How does a small protein grip a surface where greasy side chains lie among polar and charged ones? The MTTase N-terminal domain of tRNA-2-methylthio-N(6)-dimethylallyladenosine synthase from Ehrlichia chaffeensis poses this problem. Its site mixes methionine, tyrosine and isoleucine with aspartate, glutamine and histidine, and covering a polar group costs energy unless something replaces the water it loses.

The target's sequence: QGLYIKSYGCQMNVYDSLIMENIIKPLGFTVVNEPSEANIVILNTCHIREKASEKLYSELGKMRKIQETKDLTIVVAGCVAQAEGEQIFARAPFVDIVVGPQSIHTLPELIIKARR

The starting binder, a helical protein of 92 residues: GEEEERRRLEEQFDKAARVYRDHGEERLLEALEEAREEVRRRGLSPEEAARRLARRAMEYEGEEREIYIRAVLYALEAEYYRIFFERVRELQ

Predicted starting complex, target first:
């Protein structure tokens, strides 16, 4: 099963993505380079201004199209997840997991619960 | 050997500290330096550090625990994450 992580921004996001990759792989996932090959997609972004939020939702729209044709778990991570939280679910109800940077270590548990 | 592994761990702490400092992450830096002292005081190998720091993290609660875990994982190499989280699970 495939794991695709798309990270935007600074070295902190790079570190967070490395952590997420390595704590999720033991669940039986392999990193893939295309979201169409993935069963988990993580969008890791920290741009919380209004214009940066539009970019997030544009990317989520692309992930929704893939989710319509295959089993795909969609995760939003990064400080945008911290800042917007419940609003992300309201605008993009197809998102499965929203996780802030301080809580990324809980992702394996959240993924297991979301995928049942 | 063990001496090289300890030097690599120290280098990872240095790298993480520089990143936290450059980004103004004072709480992460404070947690990282406290973790570094735990490792230094006991002369720990990376494997021993993963177990000890997991135990130390579980002595915190709530947000402080989450900050400590995040801070430490940047310094630990990915090959030690399994050991770290196994210990966390044992202590829950």
């Amino acid at each position: 099963q495939g794991l695709y992580i798309k990270s935007y921004g600074c070295q902190m996001n790079v570190y967070d993505s490395l952590i997420m990759e390595n704590i999720i792989k033991p669940l039986g996932f392999t990193v893939v380079n295309e979201p169409s090959e993935a069963n988990i997609v993580i969008l890791n972004t920290c741009h919380i201004r209004e214009k940066a939020s539009e970019k997030l939702y544009s990317e989520l729209g692309k992930m929704r199209k893939i989710q319509e044709t295959k089993d795909l778990t969609i995760v939003v991570a990064g400080c945008v997840a911290q800042a917007e939280g419940e609003q992300i679910f309201a605008r993009a109800p197809f998102v499965d997991i929203v996780v802030g940077p301080q809580s990324i270590h809980t992702l394996p548990e959240l993924i297991i619960k979301a995928r049942r | 050997g063990e001496e090289e592994e300890r030097r690599r761990l120290e280098e990872q702490f240095d790298k993480a500290a520089r990143v936290y400092r450059d980004h103004g992450e004072e709480r992460l830096l404070e947690a990282l330096e406290e973790a570094r002292e735990e490792v230094r005081r006991r002369g720990l190998s990376p494997e021993e550090a993963a177990r000890r720091l997991a135990r130390r993290a579980m002595e915190y609660e709530g947000e402080e625990r989450e900050i400590y875990i995040r801070a430490v994982l940047y310094a630990l190499e990915a090959e030690y994450y399994r050991i770290f989280f196994e210990r966390v699970r044992e202590l829950q």

All structures and changes in binding here come from computation, not experiment. Each candidate carries substitutions in the binder and is compared with the reference, the best design so far.

What do E25H and Y74A do together? The binder's Glu25, in a loop, rests on the target's Met12. Tyr74, in helix 4, covers the target's Met12, Tyr15 and Ile19 and hydrogen-bonds to Asp16 and the Met12 backbone. The pair is predicted to be strongly deleterious, and no reliable complex emerges. Losing such a well-connected ring is a plausible cause, though His25 may contribute.

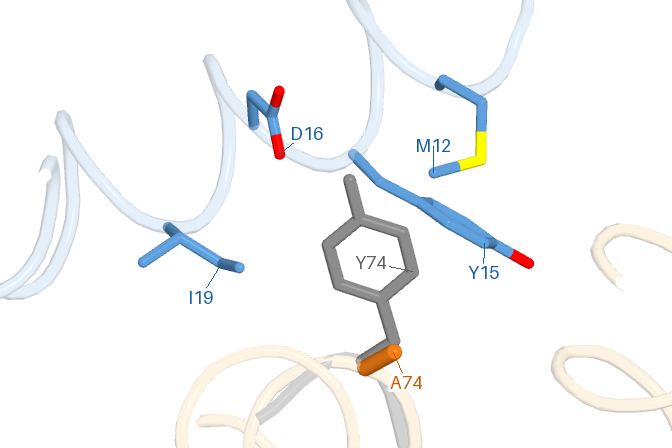
Y74A overlaid on the reference pose near the target's Met12, Tyr15, Asp16 and Ile19, with the old side chain gray, the new one orange and target residues blue. In every panel, a dashed line is a polar contact in that particular model; the description keeps to bonds found in a majority of the models.

How about L28I with F85K? Leu28, in binder helix 2, grazes the target's Met12, while Phe85, in helix 5, lies against the target's Ile23 and His105. Predicted affinity is far lower, and the binder's placement becomes uncertain. Lysine may bring charge to a partly greasy patch, or isoleucine may disturb the binder's own packing.

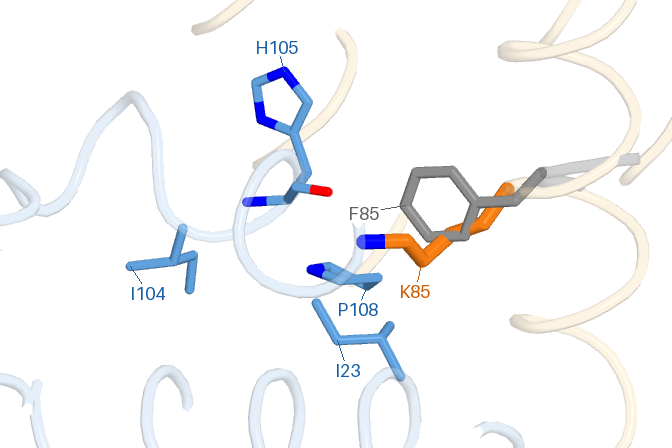
F85K overlaid on the reference pose near the target's Ile23 and His105.

What happens with Y20L? Tyr20, in binder helix 1, sits against the target's Met12. The substitution is predicted to strengthen binding and enters the reference. Leucine keeps that contact, so a smaller, purely nonpolar side chain may simply fit better beside the methionine.

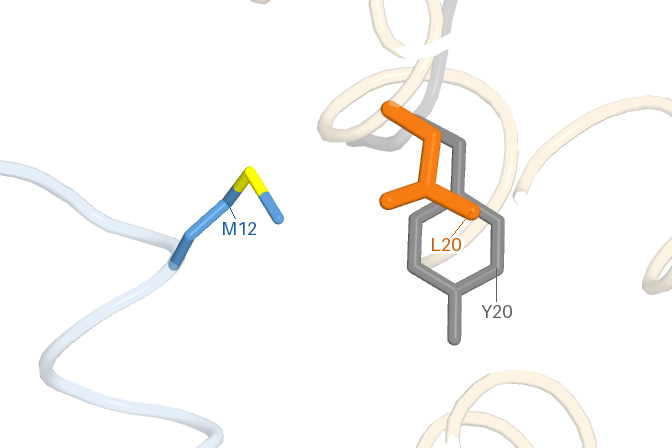
Y20L beside the target's Met12.

What does V19M do on the same helix? The binder's Val19 touches the target's Gln11 and Tyr15. Binding is predicted to weaken sharply. Methionine keeps Tyr15 but trades Gln11 for Met12, and the binder's Glu66 loses the target's Gln102. In this setting, the longer chain may nudge the binder out of position.

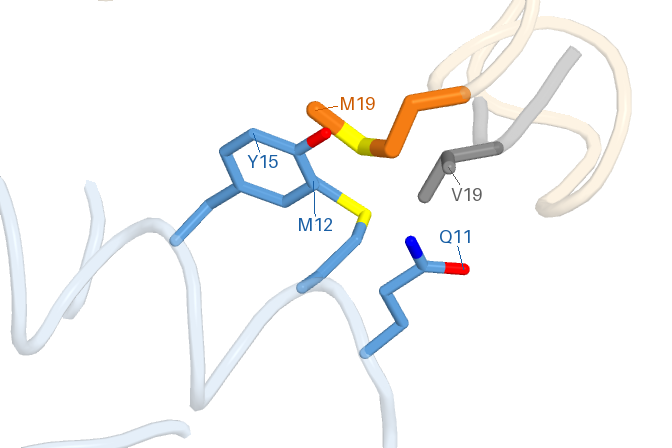
V19M with the target's Gln11, Met12 and Tyr15.

And V19F, which sets a ring where valine meets the target's Gln11 and Tyr15? Predicted affinity falls steeply, with no dependable binding arrangement. A bulky, rigid ring may be hard to accommodate here.

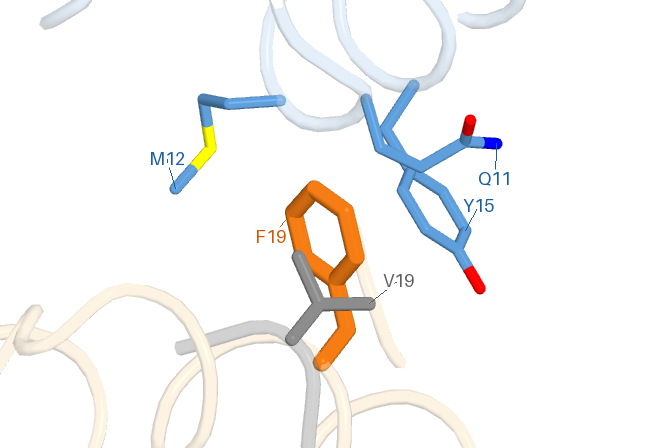
V19F with the target's Gln11, Met12 and Tyr15.

How does R70H fare? Arg70, in binder helix 4, forms a salt bridge with the target's Asp16 and leans on Pro101 and Gln102. This candidate is predicted to be much weaker. Histidine hydrogen-bonds to Asp16 and the Pro101 backbone, and the binder's Ile67 picks up Gln102, but these apparently cannot replace arginine's reach and charge.

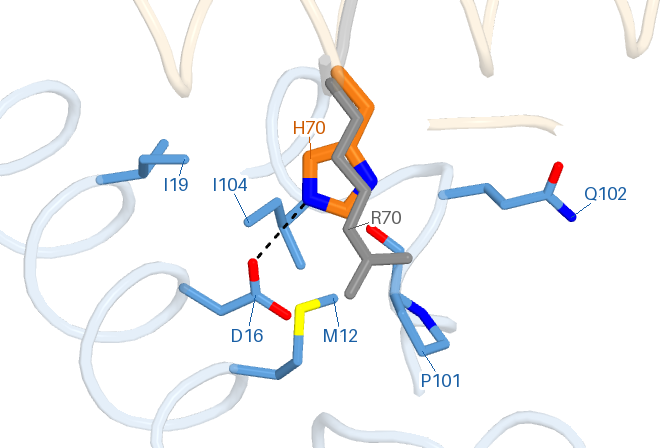
R70H among the target's Asp16, Pro101 and Gln102.

What if that arginine, spanning the target's Asp16, Pro101 and Gln102, is changed by R70I? The substitution is predicted to be highly deleterious, leaving no trustworthy complex. Isoleucine is short and offers a carboxylate no partner, which probably suits this polar spot poorly.

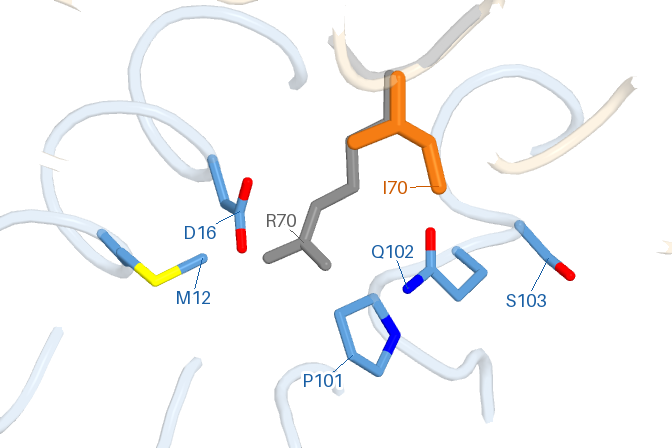
R70I overlaid on the reference pose near the target's Asp16, Pro101 and Gln102.

Does A16V matter? The binder's Ala16, in helix 1, only brushes the target's Tyr15. Predicted affinity is higher, and this candidate becomes the reference. Valine settles against the ring, and the binder's Tyr74 lies closer against the target's Asp16. The extra methyl groups probably fill a little empty space.

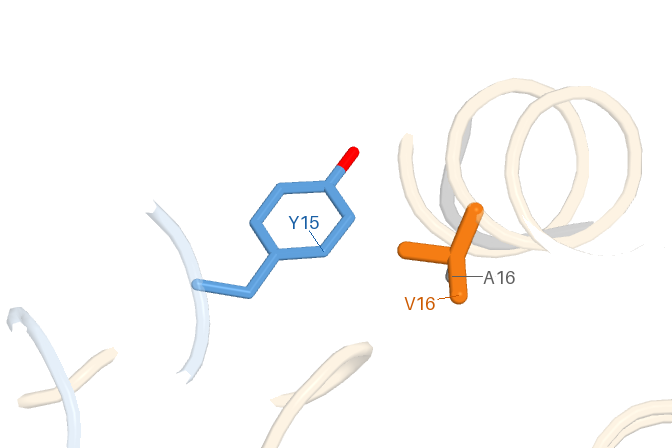
A16V beside the target's Tyr15.

What comes of H23N? The binder's His23, also in helix 1, rests on the target's Cys10 and Met12. The change is predicted to weaken binding greatly. Asparagine only skims Gln11 and Met12, suggesting that the broader ring supplies useful surface.

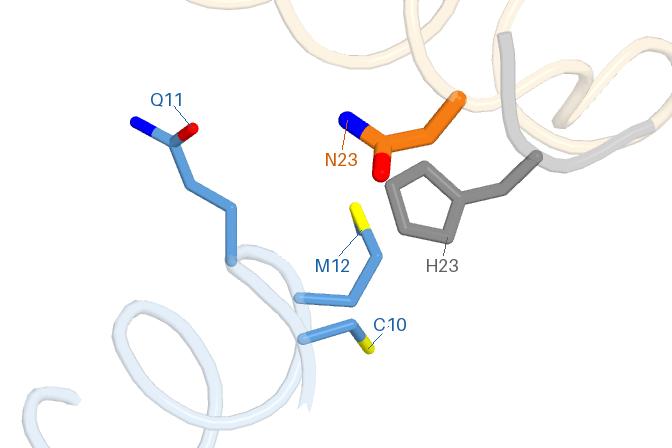
H23N with the target's Cys10, Gln11 and Met12.

What about I67Y and Y81N? Ile67, in binder helix 4, scarcely reaches the target's Gln102, whereas Tyr81, in helix 5, covers the target's Ile19, Asn22 and Ile23. Together they are predicted to be severely deleterious. Tyr67 does meet Gln102, but Asn81 hardly reaches the old partners. The binder's Glu66 and Ala78 also lose the target's His105 and Asn22, respectively. Uncovering the isoleucines may outweigh the new contact.

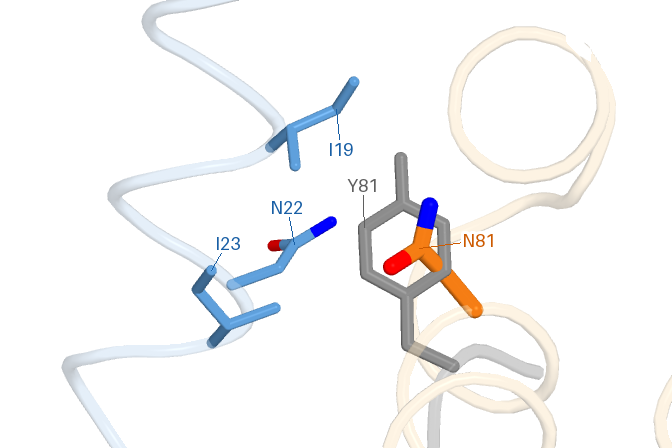
Y81N with the target's Ile19, Asn22 and Ile23.

How does V19M behave alongside E66L? The binder's Val19 touches the target's Gln11 and Tyr15, and Glu66, in helix 4, now touches His105. The combination is predicted to be beneficial, and both substitutions are carried forward. Met19 spans the target's Gln11, Met12 and Tyr15, Leu66 meets Gln102 and His105, and Arg70 gains a hydrogen bond to Gln102. Leucine may be easier to bury than glutamate. Since V19M last appeared, both A16V and E66L have arrived, so either could account for the reversal.

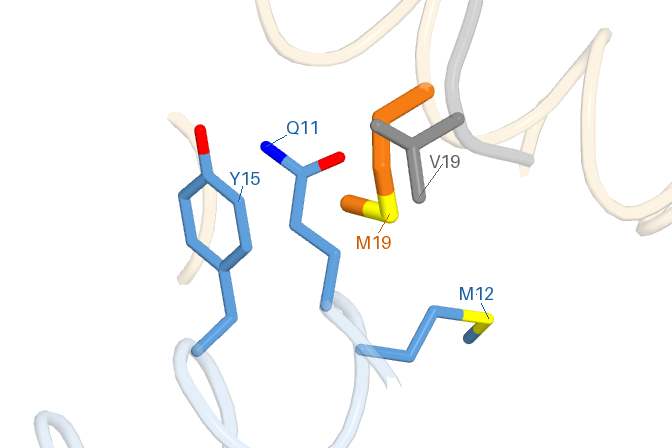
V19M with the target's Gln11, Met12 and Tyr15.

What is the effect of E25P with Y74R? Glu25 still rests on the target's Met12, and Tyr74 covers Met12, Tyr15, Asp16 and Ile19, with a hydrogen bond to Asp16. Predicted affinity is much lower, and no convincing complex forms. Arginine could pair with aspartate but is a poor substitute for a ring among nonpolar neighbors. Proline may also distort the loop.

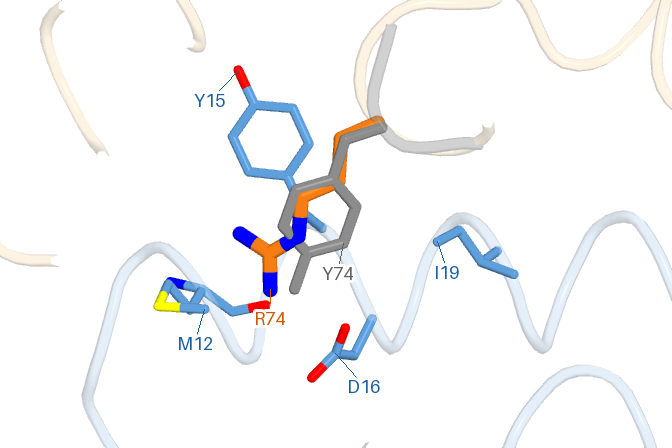
Y74R overlaid on the reference pose near the target's Met12, Tyr15, Asp16 and Ile19.

Where do M19Q and L73I lead? The binder's Met19 lies across the target's Gln11, Met12 and Tyr15, and Leu73, in helix 4, meets the target's Ile19. Binding is predicted to weaken drastically, with the docking left uncertain. Glutamine adds polarity and isoleucine branches close to the backbone; either might spoil a close nonpolar fit.

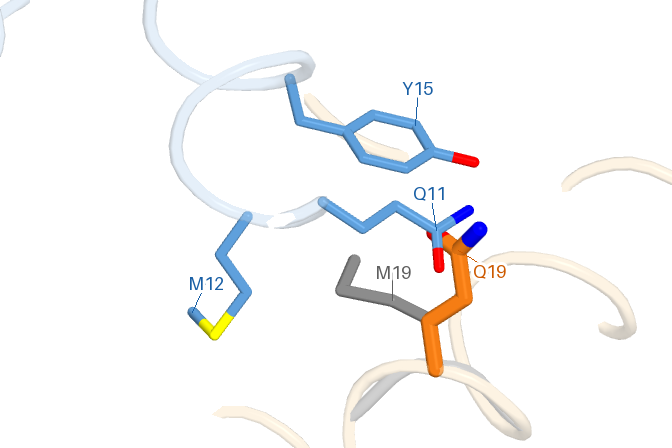
M19Q overlaid on the reference pose near the target's Gln11, Met12 and Tyr15.

How do I67L and R70Q compare with the reference? Ile67 just grazes the target's Gln102, while Arg70 pairs with Asp16, leans on Pro101 and hydrogen-bonds to Gln102. The pair is predicted to be strongly deleterious, again without a credible complex. A shorter, neutral residue at 70 fits the earlier pattern, although I67L shares the suspicion.

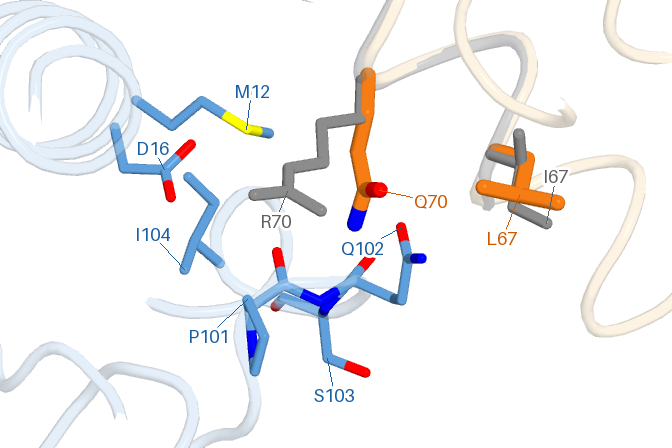
R70Q and I67L overlaid on the reference pose near the target's Asp16, Pro101 and Gln102.

What follows from K15Y and Y81F? The binder's Lys15, in helix 1, lightly touches the target's Tyr15, and Tyr81 rests on the target's Ile19 and Asn22. Predicted affinity drops a long way. The new tyrosine meets the target's Tyr15 and hydrogen-bonds to Gln11, Phe81 keeps both partners, and the binder's Val16 loses the target's Tyr15. These contacts do not readily explain so large a decline.

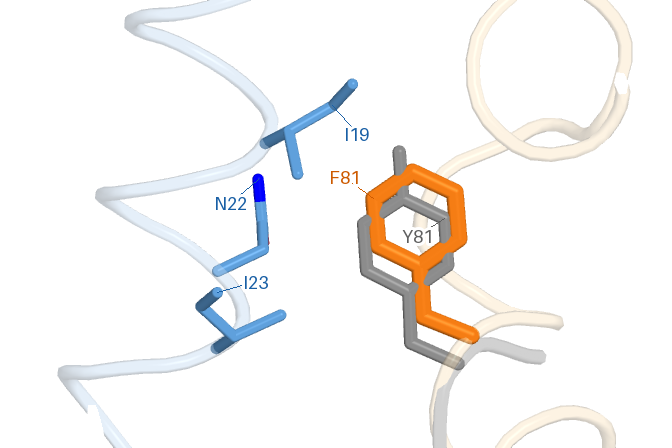
Y81F with the target's Ile19, Asn22 and Ile23.

What does the isomer swap L66I do? The binder's Leu66 touches the target's Gln102 and His105. It is predicted to weaken binding substantially. Isoleucine retains only Gln102, and Arg70 loses its hydrogen bond to that residue. Shape seems to count here as well as greasiness.

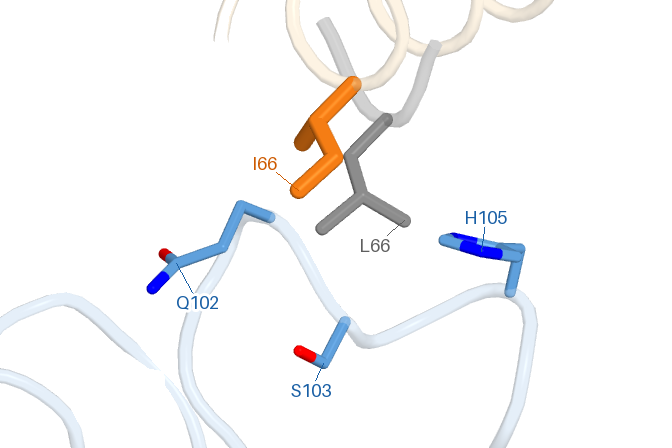
L66I with the target's Gln102 and His105.

And Y81L, replacing the ring that lies on the target's Ile19 and Asn22? Predicted affinity is far lower, and the binder finds no well-defined position. Leucine is nonpolar but probably lacks tyrosine's breadth and reach.

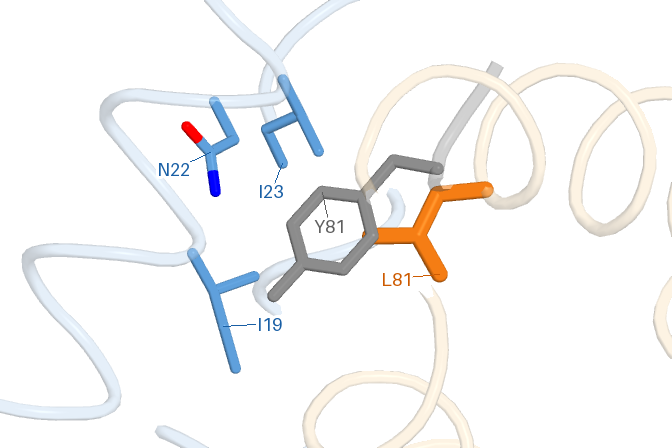
Y81L overlaid near the target's Ile19, Asn22 and Ile23.

What do V16A, E25Q and F85V do as a set? The binder's Val16, Glu25 and Phe85 touch the target's Tyr15, Met12 and His105, respectively. The set is predicted to strengthen binding and becomes the reference. Gln25 and Val85 keep their partners, while Ala16 again only brushes Tyr15. Tyr81 gains the target's Leu18, and the binder's Arg82 reaches the target's Pro26. Meanwhile Leu20 loses Met12, Leu66 loses His105, and Arg70 loses its salt bridge. Closer seating of helix 5 may compensate, but no single substitution can be credited.

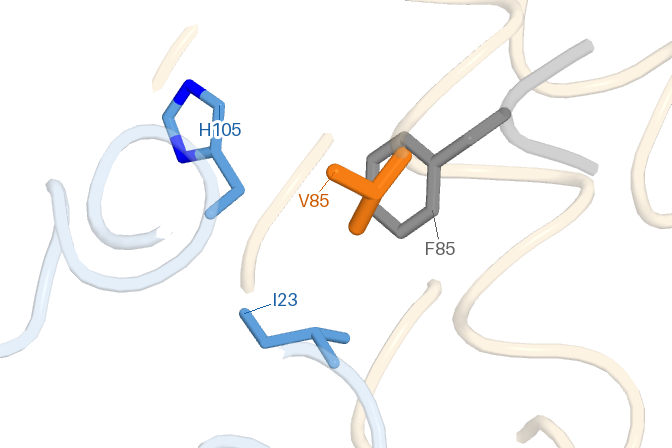
F85V with the target's Ile23 and His105.

That candidate is the best overall. It differs from the start by V19M, Y20L, E25Q, E66L and F85V, and is predicted to bind far more strongly, with a confidently modelled interface.

Its sequence: GEEEERRRLEEQFDKAARMLRDHGQERLLEALEEAREEVRRRGLSPEEAARRLARRAMEYEGEERLIYIRAVLYALEAEYYRIFVERVRELQ

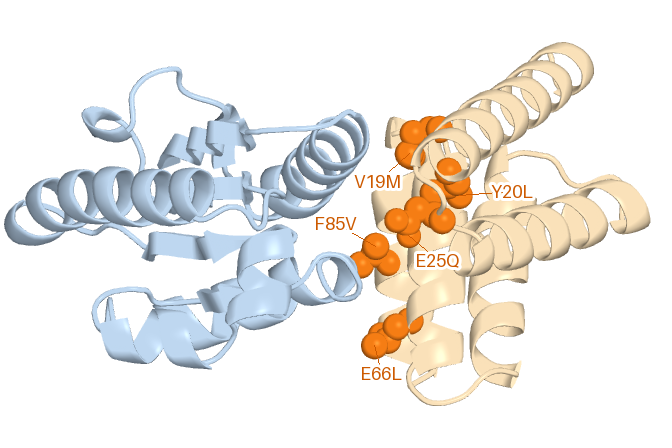
The final complex, with the target pale blue, the binder pale orange and side chains that differ from the start as orange spheres.

The predictions favor a binder that covers the target's Met12, Tyr15 and Ile19 while offering Asp16 a polar partner. Binder Tyr74 does both, although it was only ever replaced alongside another substitution. Around the target's Met12, they favor histidine at binder position 23, leucine over tyrosine at 20, and flexible methionine at 19 in the right company. Toward the target's Pro101 and Gln102, they favor arginine at 70, even though its salt bridge does not survive, and leucine over isoleucine at 66. Tyrosine at 81 covers the target's Leu18, Ile19 and Asn22, and valine can suffice at 85, against His105.

The changes to avoid are smaller side chains at binder positions 23, 70 and 81, phenylalanine at 19, and probably loss of the ring at 74 or a charge at 85. A substitution's predicted value can also depend on the rest of the binder, so each needs judging in the sequence that carries it.